# Side-chain swaps in a helical minibinder against ZapA

The target was the cell division protein ZapA from Alphaproteobacteria: MSEVEVAINGRKYQIACDDGQEAHLNRLGEYVDRRVKELVTAVGQVGDSRLLVMVSLMIADELAESSSDSKPSTSEADLSVSSEQLEDRVSEIVDAAAARIEAATAGIAAKAVL

The starting design was an 87-residue minibinder: SSIYVRILALFRRIGRLLERLLRLLLRLYRGRPFDAEEEAERFAEEIFEDIRRKLIERGLASPVILAQLDMVREMYSEKVRRIVRSQ

Here is the predicted structure of the unmutated complex.
């Protein structure tokens, strides 16, 4: 029985492993750390717990895709929408909400000048 | 990068815009920070619920996407409490 030290977002974790599995666990830790760094670049330091939950969900989703289980009709979210189409459609919803917030902000700014 | 990272960034934009609105409300309601908090939280709830509803109606609401939206909502609420308590 051995231990490996894995660094994720600058925090160190001691993980027990079978002898001879140290290099493998190091590679897995480096992969997870890379994915966390991608998130931090995009959304900032939002807390280790939140970052790890998001990475776990992303990896689990990647695992489901890599099993070649394309489930074209098993859920409404699987409506055969490409990643670019999904982002664009979500962006439309977000843009409309942003416009509402900006309009409200402008109204408050006008009142604050009174 | 991952589609989910890009979608999360879109939701984070909403949180940042709502924070800016909160800070203006605090200026408008100088001396009454809990009134600013109440108005900000009511408006934010309307915004997040409208986003959630539209995602569901348009078939875009996977469990991961909804978890991301809820996480941004929680982050905003935590930020509001922190900002208001510092007034």
């Amino acid at each position: 029985m051995s231990e490996v030290e894995v660094a994720i977002n600058g925090r160190k974790y001691q993980i027990a492993c079978d002898d001879g599995q140290e290099a493998h666990l190091n590679r897995l830790g480096e992969y997870v750390d890379r994915r966390v760094k991608e998130l931090v670049t995009a959304v900032g330091q939002v807390g280790d717990s939140r970052l790890l939950v998001m990475v776990s969900l992303m990896i689990a989703d990647e695992l489901a895709e890599s099993s070649s289980d394309s489930k074209p009709s098993t859920s409404e979210a699987d409506l055969s929408v490409s990643s670019e189409q999904l982002e664009d459609r979500v962006s439309e919803i977000v843009d409309a909400a942003a416009a509402r917030i900006e309009a409200a902000t402008a109204g408050i700014a006008a009142k604050a000048v009174l | 990068s991952s589609i989910y990272v890009r979608i999360l960034a879109l939701f984070r934009r909403i949180g940042r815009l709502l924070e800016r609105l909160l800070r203006l409300l605090l200026r408008l309601y100088r001396g009454r920070p809990f009134d600013a908090e109440e108005e900000a939280e009511r408006f934010a709830e309307e915004i997040f619920e409208d986003i959630r509803r539209k995602l569901i109606e348009r078939g875009l609401a996977s469990p991961v996407i909804l978890a991301q939206l809820d996480m941004v909502r929680e982050m905003y609420s935590e930020k509001v409490r922190r900002i208001v308590r510092s007034q």

The binder's first helix lay along the target's C-terminal helix, following a nonpolar stripe from L86 to A112 bordered by the charged E87, D95 and R100. Its second helix flanked the same stripe. Its N-terminal end and third helix met another target patch around V43, R50, M54, M58 and D61.

All structures and binding outcomes here came from computation, not measurement. Each variant was built on the best design so far, called the baseline.

## S2D/I47V/L60H

Binder S2 grazed target R35 and M58, I47 rested against target R100 and I101, and loop residue L60 covered target L86 and R89. Predicted binding came out level with the baseline, which was kept. V47 and H60 retained those partners, while D2 sat near the like-charged target E38 without an evident net cost.

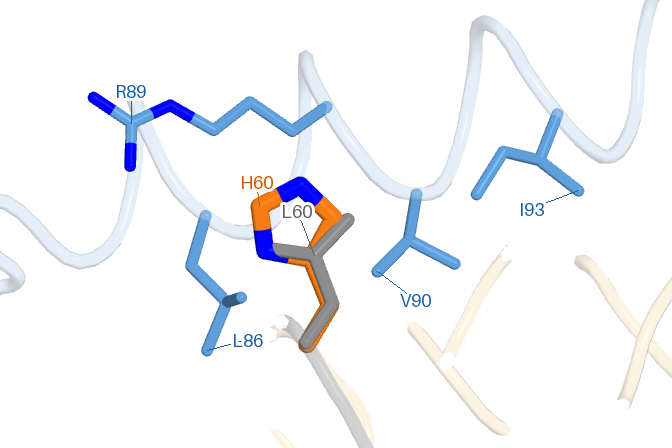
L60H beside target L86, R89, V90 and I93, with the old side chain gray, the new one orange and target residues blue. Throughout, dashed lines are the polar contacts of just the one model drawn; the text counts only contacts that most of the models share.

## F11Y/L18A/L21I

In the binder's first helix, F11 touched target V90 and V94, L18 met target I101, and L21 met target A104, T105 and I108. The bottom line was unchanged predicted binding, and the swaps were dropped. Y11 lost target V90 and A18 scarcely reached I101, but I21 picked up I101, perhaps compensating.

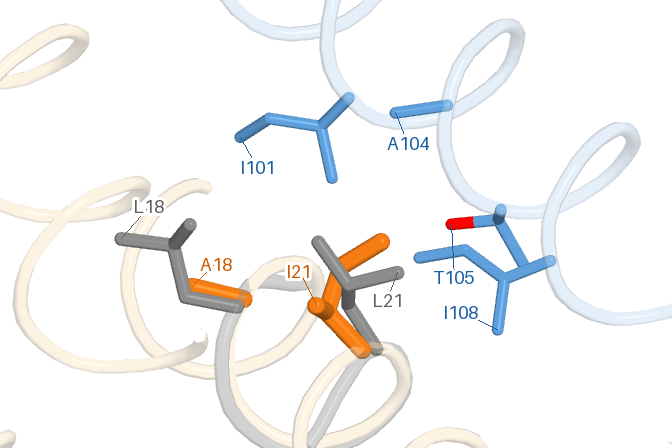
L21I and L18A with target I101, A104, T105 and I108.

## L17M/L25Q/L60T

First-helix L17 lay against target A98 and I101, L25 against target I108, and loop residue L60 against target L86 and R89. With these swaps, the model suggested much the same binding, so the baseline stood. Each replacement kept its partners and M17 added target E102, suggesting that these contacts did not strictly require leucine.

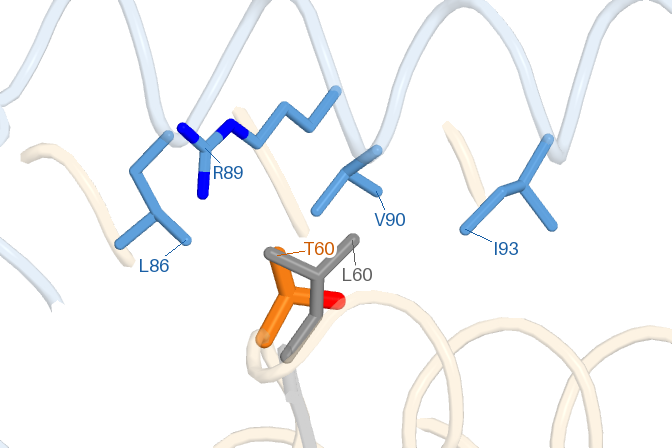
L60T with target L86, R89, V90 and I93.

## L24M/L25A/L55D

Binder L24 contacted target T105 and I108, L25 shared I108, and second-helix L55 met target V90 and I93. Under these swaps, predicted binding was unaffected, and none was kept. A25 and D55 largely withdrew from the stripe, while M24 extended to target A109. The long interface may have absorbed the local losses.

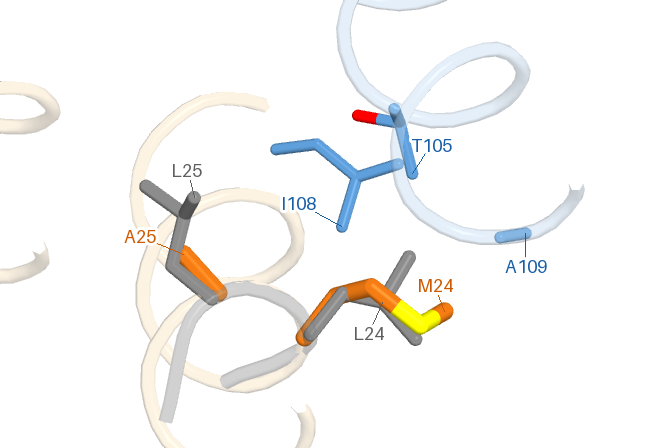
L24M and L25A with target T105, I108 and A109.

## Y4E/A9M/E78A

Binder Y4 touched target M58 and hydrogen-bonded to D61, A9 skimmed target A42, and third-helix E78 formed a salt bridge with target R50. As modeled, the swaps appeared to leave binding unchanged and were set aside. The bonds to target D61 and R50 disappeared, but E4 paired with target R35 and M9 settled against target A42, possibly an even trade.

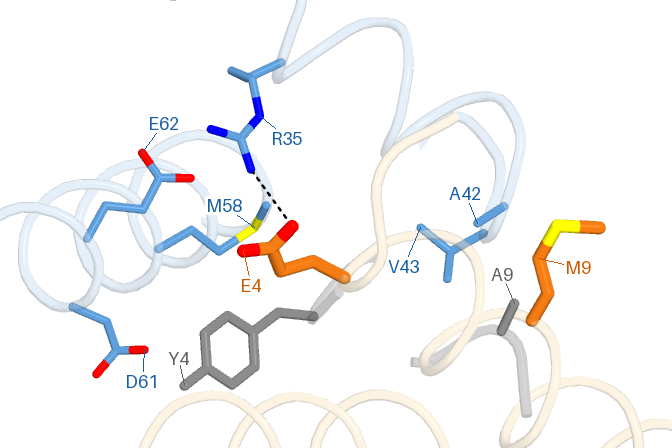
Y4E and A9M with target R35, A42, M58, D61 and E62.

## R12F/R58N/M71L

First-helix R12 leaned on target V43, second-helix R58 touched target I93 and made a backbone hydrogen bond to R89, and third-helix M71 met target R50 and M54. Relative to the baseline, which stayed, the predicted association was unaltered. F12 spread over target V43, V46 and M54, perhaps offsetting the contacts that N58 lost with target I93 and L71 with target R50.

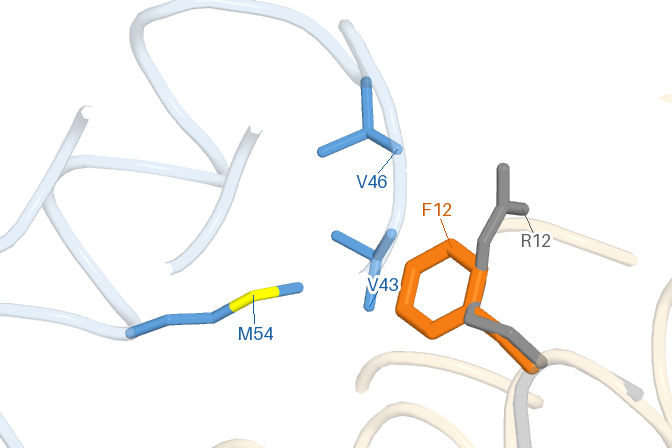
R12F with target V43, V46 and M54.

## I3R/V5L/I14V

Along the first helix, I3 touched target S83 and E87, V5 brushed the surface around target E38, and I14 nestled among target V94, A97, A98 and I101. The computed result was parity, leaving the baseline in place. R3 formed a salt bridge with target D61 and L5 reached target E38 and L39, which may have balanced the smaller V14's retreat from the stripe.

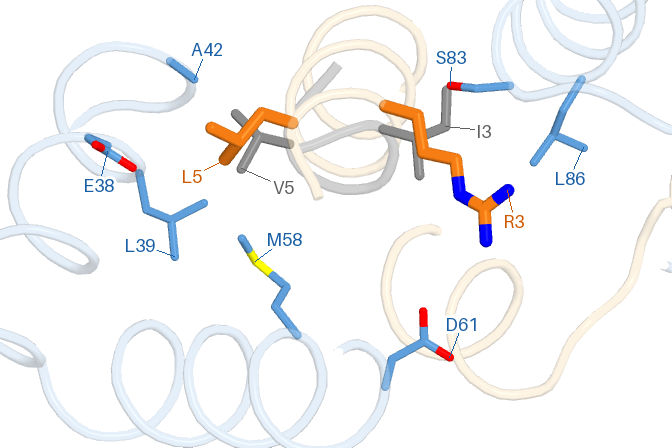
I3R and V5L with target E38, L39, D61, S83 and L86.

## L17F/I47Q/E78Y

Binder L17 met target A98 and I101, I47 met target R100 and I101, and E78 paired with target R50. On balance, predicted binding did not move, and neither did the baseline. F17 added target E102 and Q47 hydrogen-bonded to target R100. Y78 found no lasting partner, again suggesting that the bridge to target R50 was dispensable.

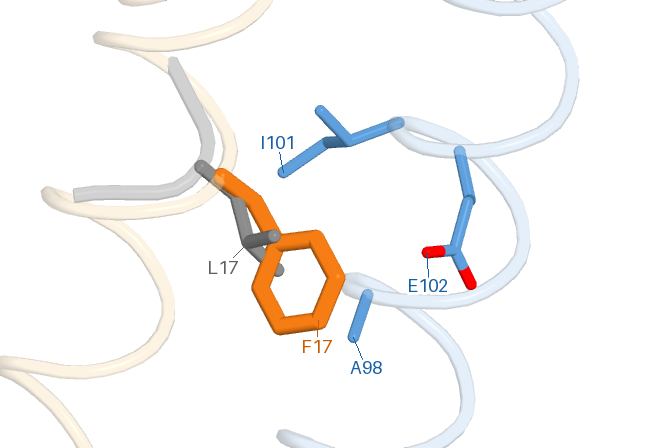
L17F with target A98, I101 and E102.

## A9R/R12M/L21Y

On the first helix, A9 only grazed target A42, R12 rested on target V43, and L21 covered target A104, T105 and I108. With these swaps in place, the binder was predicted to bind better, and this variant became the baseline.

R9 hydrogen-bonded to both the side chain and backbone of target T41, while M12 and Y21 kept their predecessors' partners. Elsewhere, binder L8 gained target L39 and binder E46 paired with target R100. Arginine's reach to a polar group beyond alanine's range offered a plausible explanation, although no swap was tested alone.

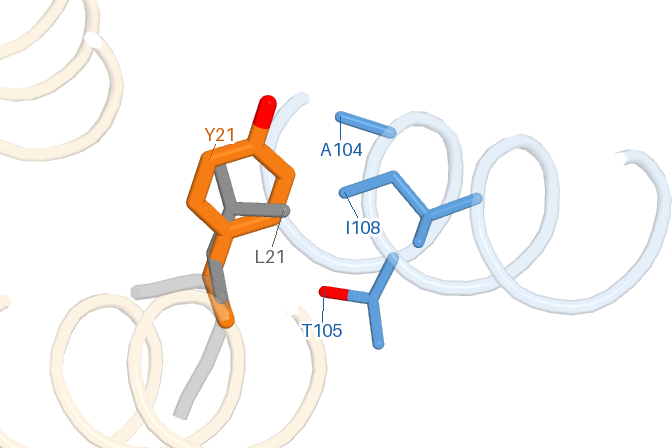
L21Y with target A104, T105 and I108.

## F11Y/I14L/D50S

Binder F11 touched target V90 and V94, I14 occupied the middle of the stripe, and second-helix D50 formed a salt bridge with target R100. Under these swaps, computed binding held steady, and they were not adopted. Y11 again lost target V90, but L14 preserved the isoleucine's contacts and S50 hydrogen-bonded to target R100, probably conserving enough of the original fit.

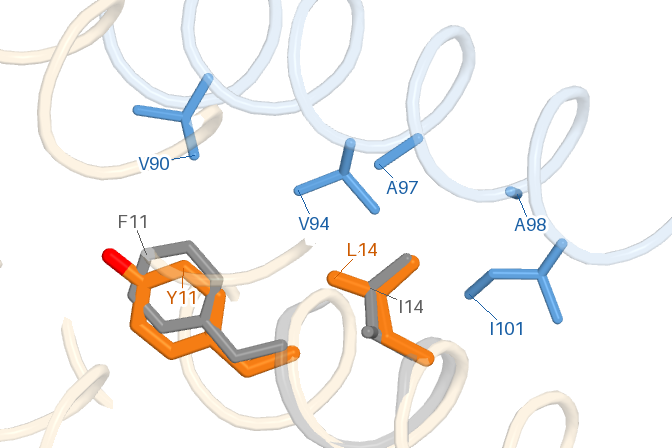
I14L and F11Y with target V90, V94, A97, A98 and I101.

## L18A/L28V/L60G

Binder L18 touched target I101, L28 reached target A112, and L60 covered target L86, R89 and V90. Modeling these smaller side chains showed no apparent change in binding, so the baseline remained. V28 contacted target I108 and A112, whereas A18 and G60 made only glancing contact. The leucines at binder positions 18 and 60 therefore seemed to contribute little.

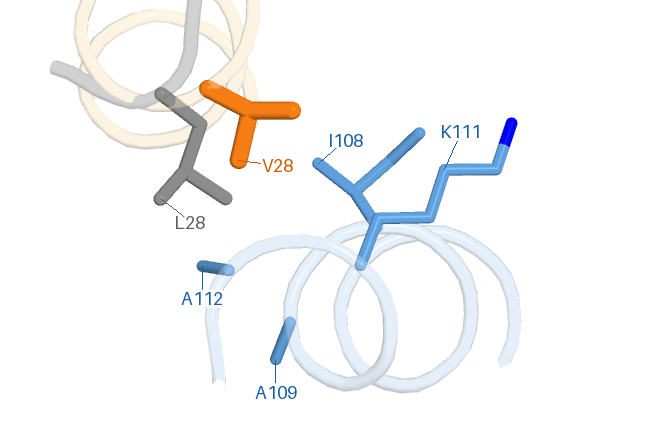
L28V with target I108, A109, K111 and A112.

## Y4H/K54E/I65L

Binder Y4 touched target M58 and hydrogen-bonded to D61, second-helix K54 lay on target I93, and third-helix I65 met target L86. Relative to the baseline, the swaps strengthened the predicted association, and all were carried forward.

H4 kept the hydrogen bond while fitting against target M58, D61 and E62. E54 still touched target I93, and L65 only skimmed target V90. Binder R58 gained a salt bridge with target E92, though R9 lost its bond to the target backbone. Histidine may have fitted its site more snugly, or glutamate may have suited the nearby target R100 better than lysine did, but their contributions could not be separated.

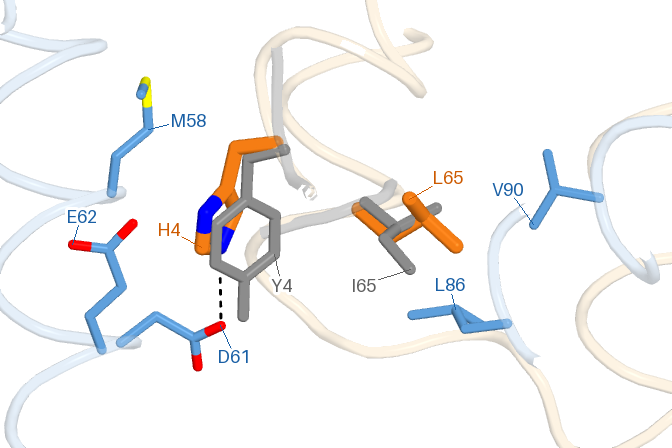
Y4H and I65L with target M58, D61, E62, L86 and V90.

## R6Y/R9F/F43Y

Binder R6 formed a salt bridge with target E87, R9 hydrogen-bonded to target T41, and second-helix F43 met target I101 and A104. The upshot was poorer predicted binding, and the variant was discarded.

Y6 and F9 stayed in contact but lacked the arginines' polar bonds, and the binder's first two residues let go of target E38. Those losses probably outweighed a new hydrogen bond from Y43 to the backbone of target R100.

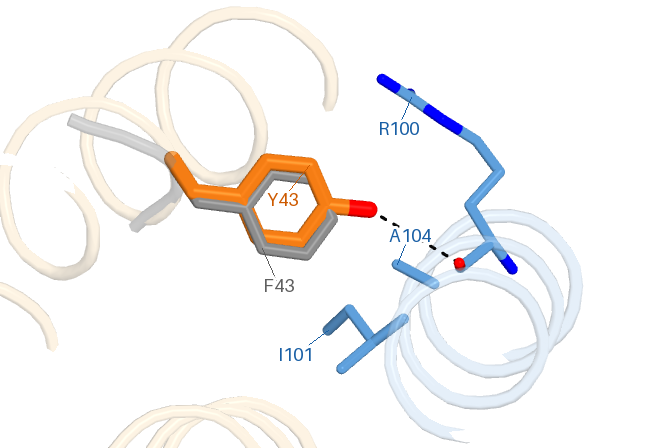
F43Y with target R100, I101 and A104.

## S1T/R13I/E46M

Binder S1 touched target E38, while R13 and E46 formed salt bridges with target D95 and R100, respectively. With the swaps made, the binder was expected to bind about as well, and the baseline was retained. T1 and M46 hardly reached the target, and I13 had no stable contact. The lost bridges may have been worth little, as is common where water competes for charges.

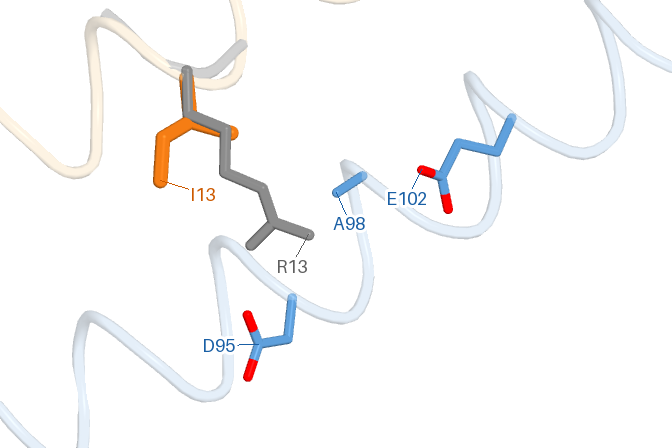
R13I with target D95, A98 and E102.

## S1N/I51W/L60I

Binder S1 met target E38, second-helix I51 sat on target I93 and A97, and L60 touched target L86 and R89. Under these swaps, modeled binding was much the same, and none was retained. N1 and I60 kept their partners. W51 shifted to target I93 and V94 as binder F11 lost V94, so the larger ring apparently just redistributed contact.

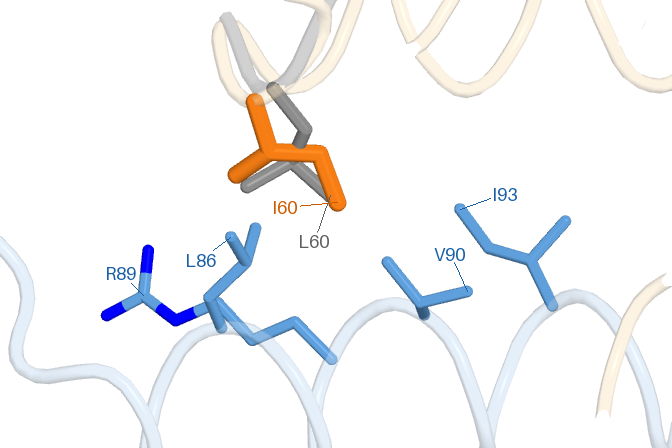
L60I with target L86, R89, V90 and I93.

## R58W/L60I/Q68E

Binder R58 paired with target E92 and touched I93, L60 met target L86 and R89, and third-helix Q68 grazed target M58. In the model, this combination appeared neutral for binding, so the baseline stood. W58 lay against target R89 and I93, perhaps making up for the lost salt bridge, while I60 and E68 behaved like their predecessors.

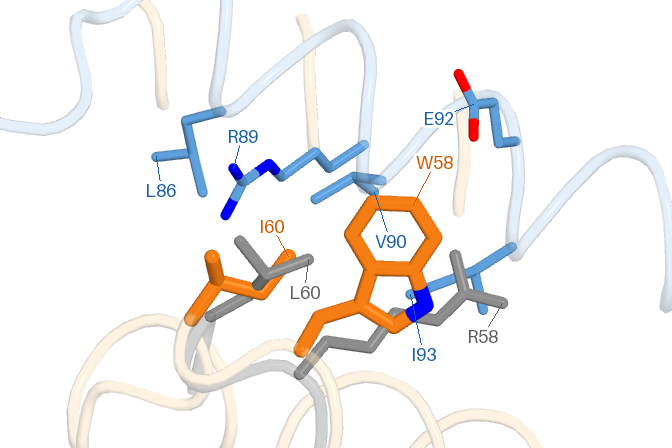
L60I and R58W with target L86, R89, E92 and I93.

## H4F/L17F/L24P

Along the first helix, H4 engaged target M58, D61 and E62, L17 met target A98, I101 and E102, and L24 met target T105, I108 and A109. Compared with the baseline, the predicted association was far weaker, and the swaps were rejected.

The binder could not be placed reliably, so there were no new contacts to interpret. Proline was the likeliest cause, since it lacks the amide hydrogen a helix needs and L17F had been tolerated earlier. H4F may also have contributed.

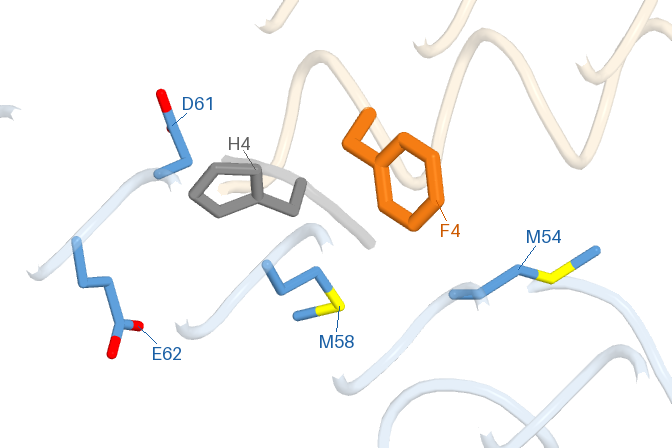
H4F with target M54, M58, D61 and E62.

## I3R/H4L/L8F

Binder I3 touched target S83 and E87, H4 hydrogen-bonded to target D61, and L8 lay against target V43 and M54. Predicted binding showed a loss relative to the baseline, which was kept.

R3 formed salt bridges with target D61 and E65, and F8 added target L39. However, L4 could not hydrogen-bond to target D61, and binder R9 lost its bond to target T41. The new contacts apparently failed to compensate.

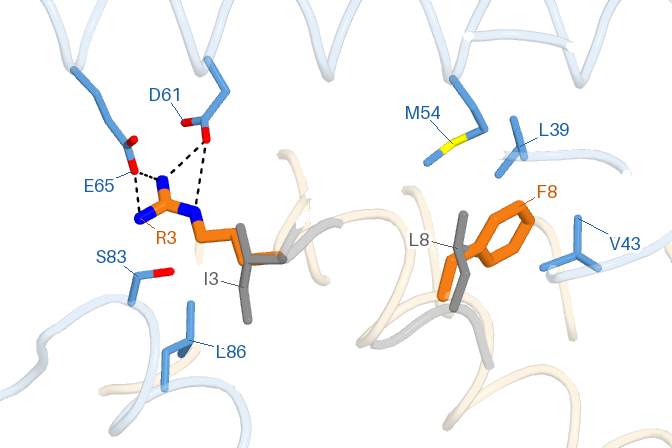
I3R and L8F with target L39, V43, M54, D61, E65 and S83.

## I3R/H4L/E78D

Binder I3 and H4 started from those same contacts, and E78 from its salt bridge with target R50. The bottom line was poorer predicted binding, and the baseline stayed.

D78 preserved the bridge and R3 paired with target D61, but L4 touched only target M58. Because I3R had been tolerated in a variant retaining Y4, suspicion fell on H4L, alone or combined with R3.

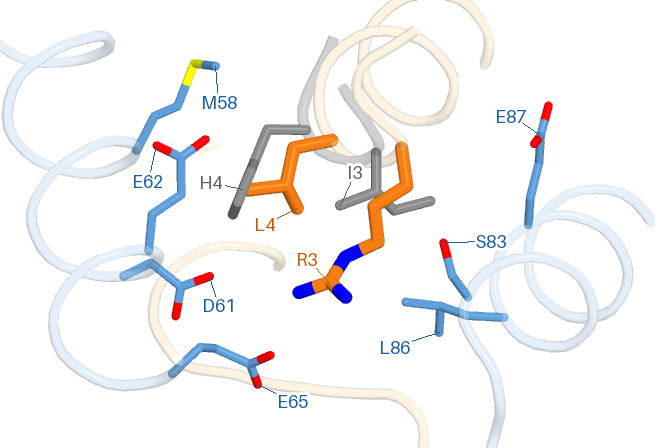
I3R and H4L with target M58, D61, E62, S83, L86 and E87.

## The design with Y4H/A9R/R12M/L21Y/K54E/I65L

The best design combined A9R/R12M/L21Y with Y4H/K54E/I65L. It had a confidently modeled interface and was predicted to bind better than the start.

Its sequence was: SSIHVRILRLFMRIGRLLERYLRLLLRLYRGRPFDAEEEAERFAEEIFEDIRRELIERGLASPVLLAQLDMVREMYSEKVRRIVRSQ

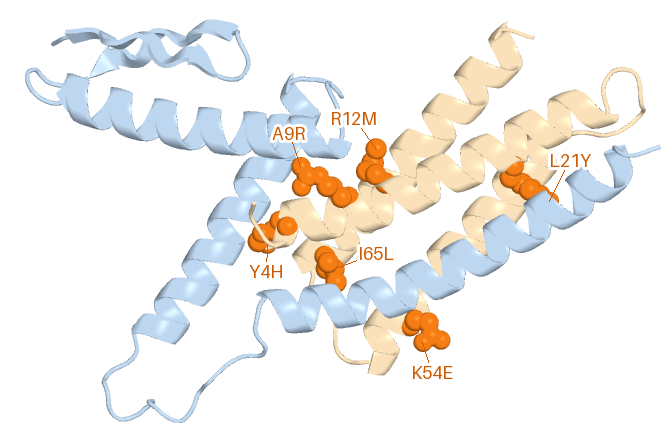
The final complex, with the target pale blue, the binder pale orange and side chains that differ from the start as orange spheres.

## What ZapA wanted from a binder

The predictions favored an unbroken first helix presenting a largely nonpolar face to the target stripe from L86 to A112. Binder positions 7, 10, 11, 14, 17, 21, 24 and 28 carried that face, supported by 43, 47, 51 and 55. Many substitutions there were tolerated, as were small residues at binder positions 18, 25 and 60.

The predictions appeared more selective near the binder's N-terminus. They favored a polar-capable side chain at position 4, with histidine facing target D61 in the best design, and arginines at 6 and 9 for target E87 and T41. Binder M12, Y21, E54 and L65 accompanied the gains, though their individual value remained unknown. Salt bridges from binder positions 13, 46, 50, 58 and 78 seemed replaceable.

The predictions argued against proline within the first helix, leucine or phenylalanine at binder position 4, and replacing binder R6 and R9 together with aromatic rings, although each warning rested on swaps made in combination.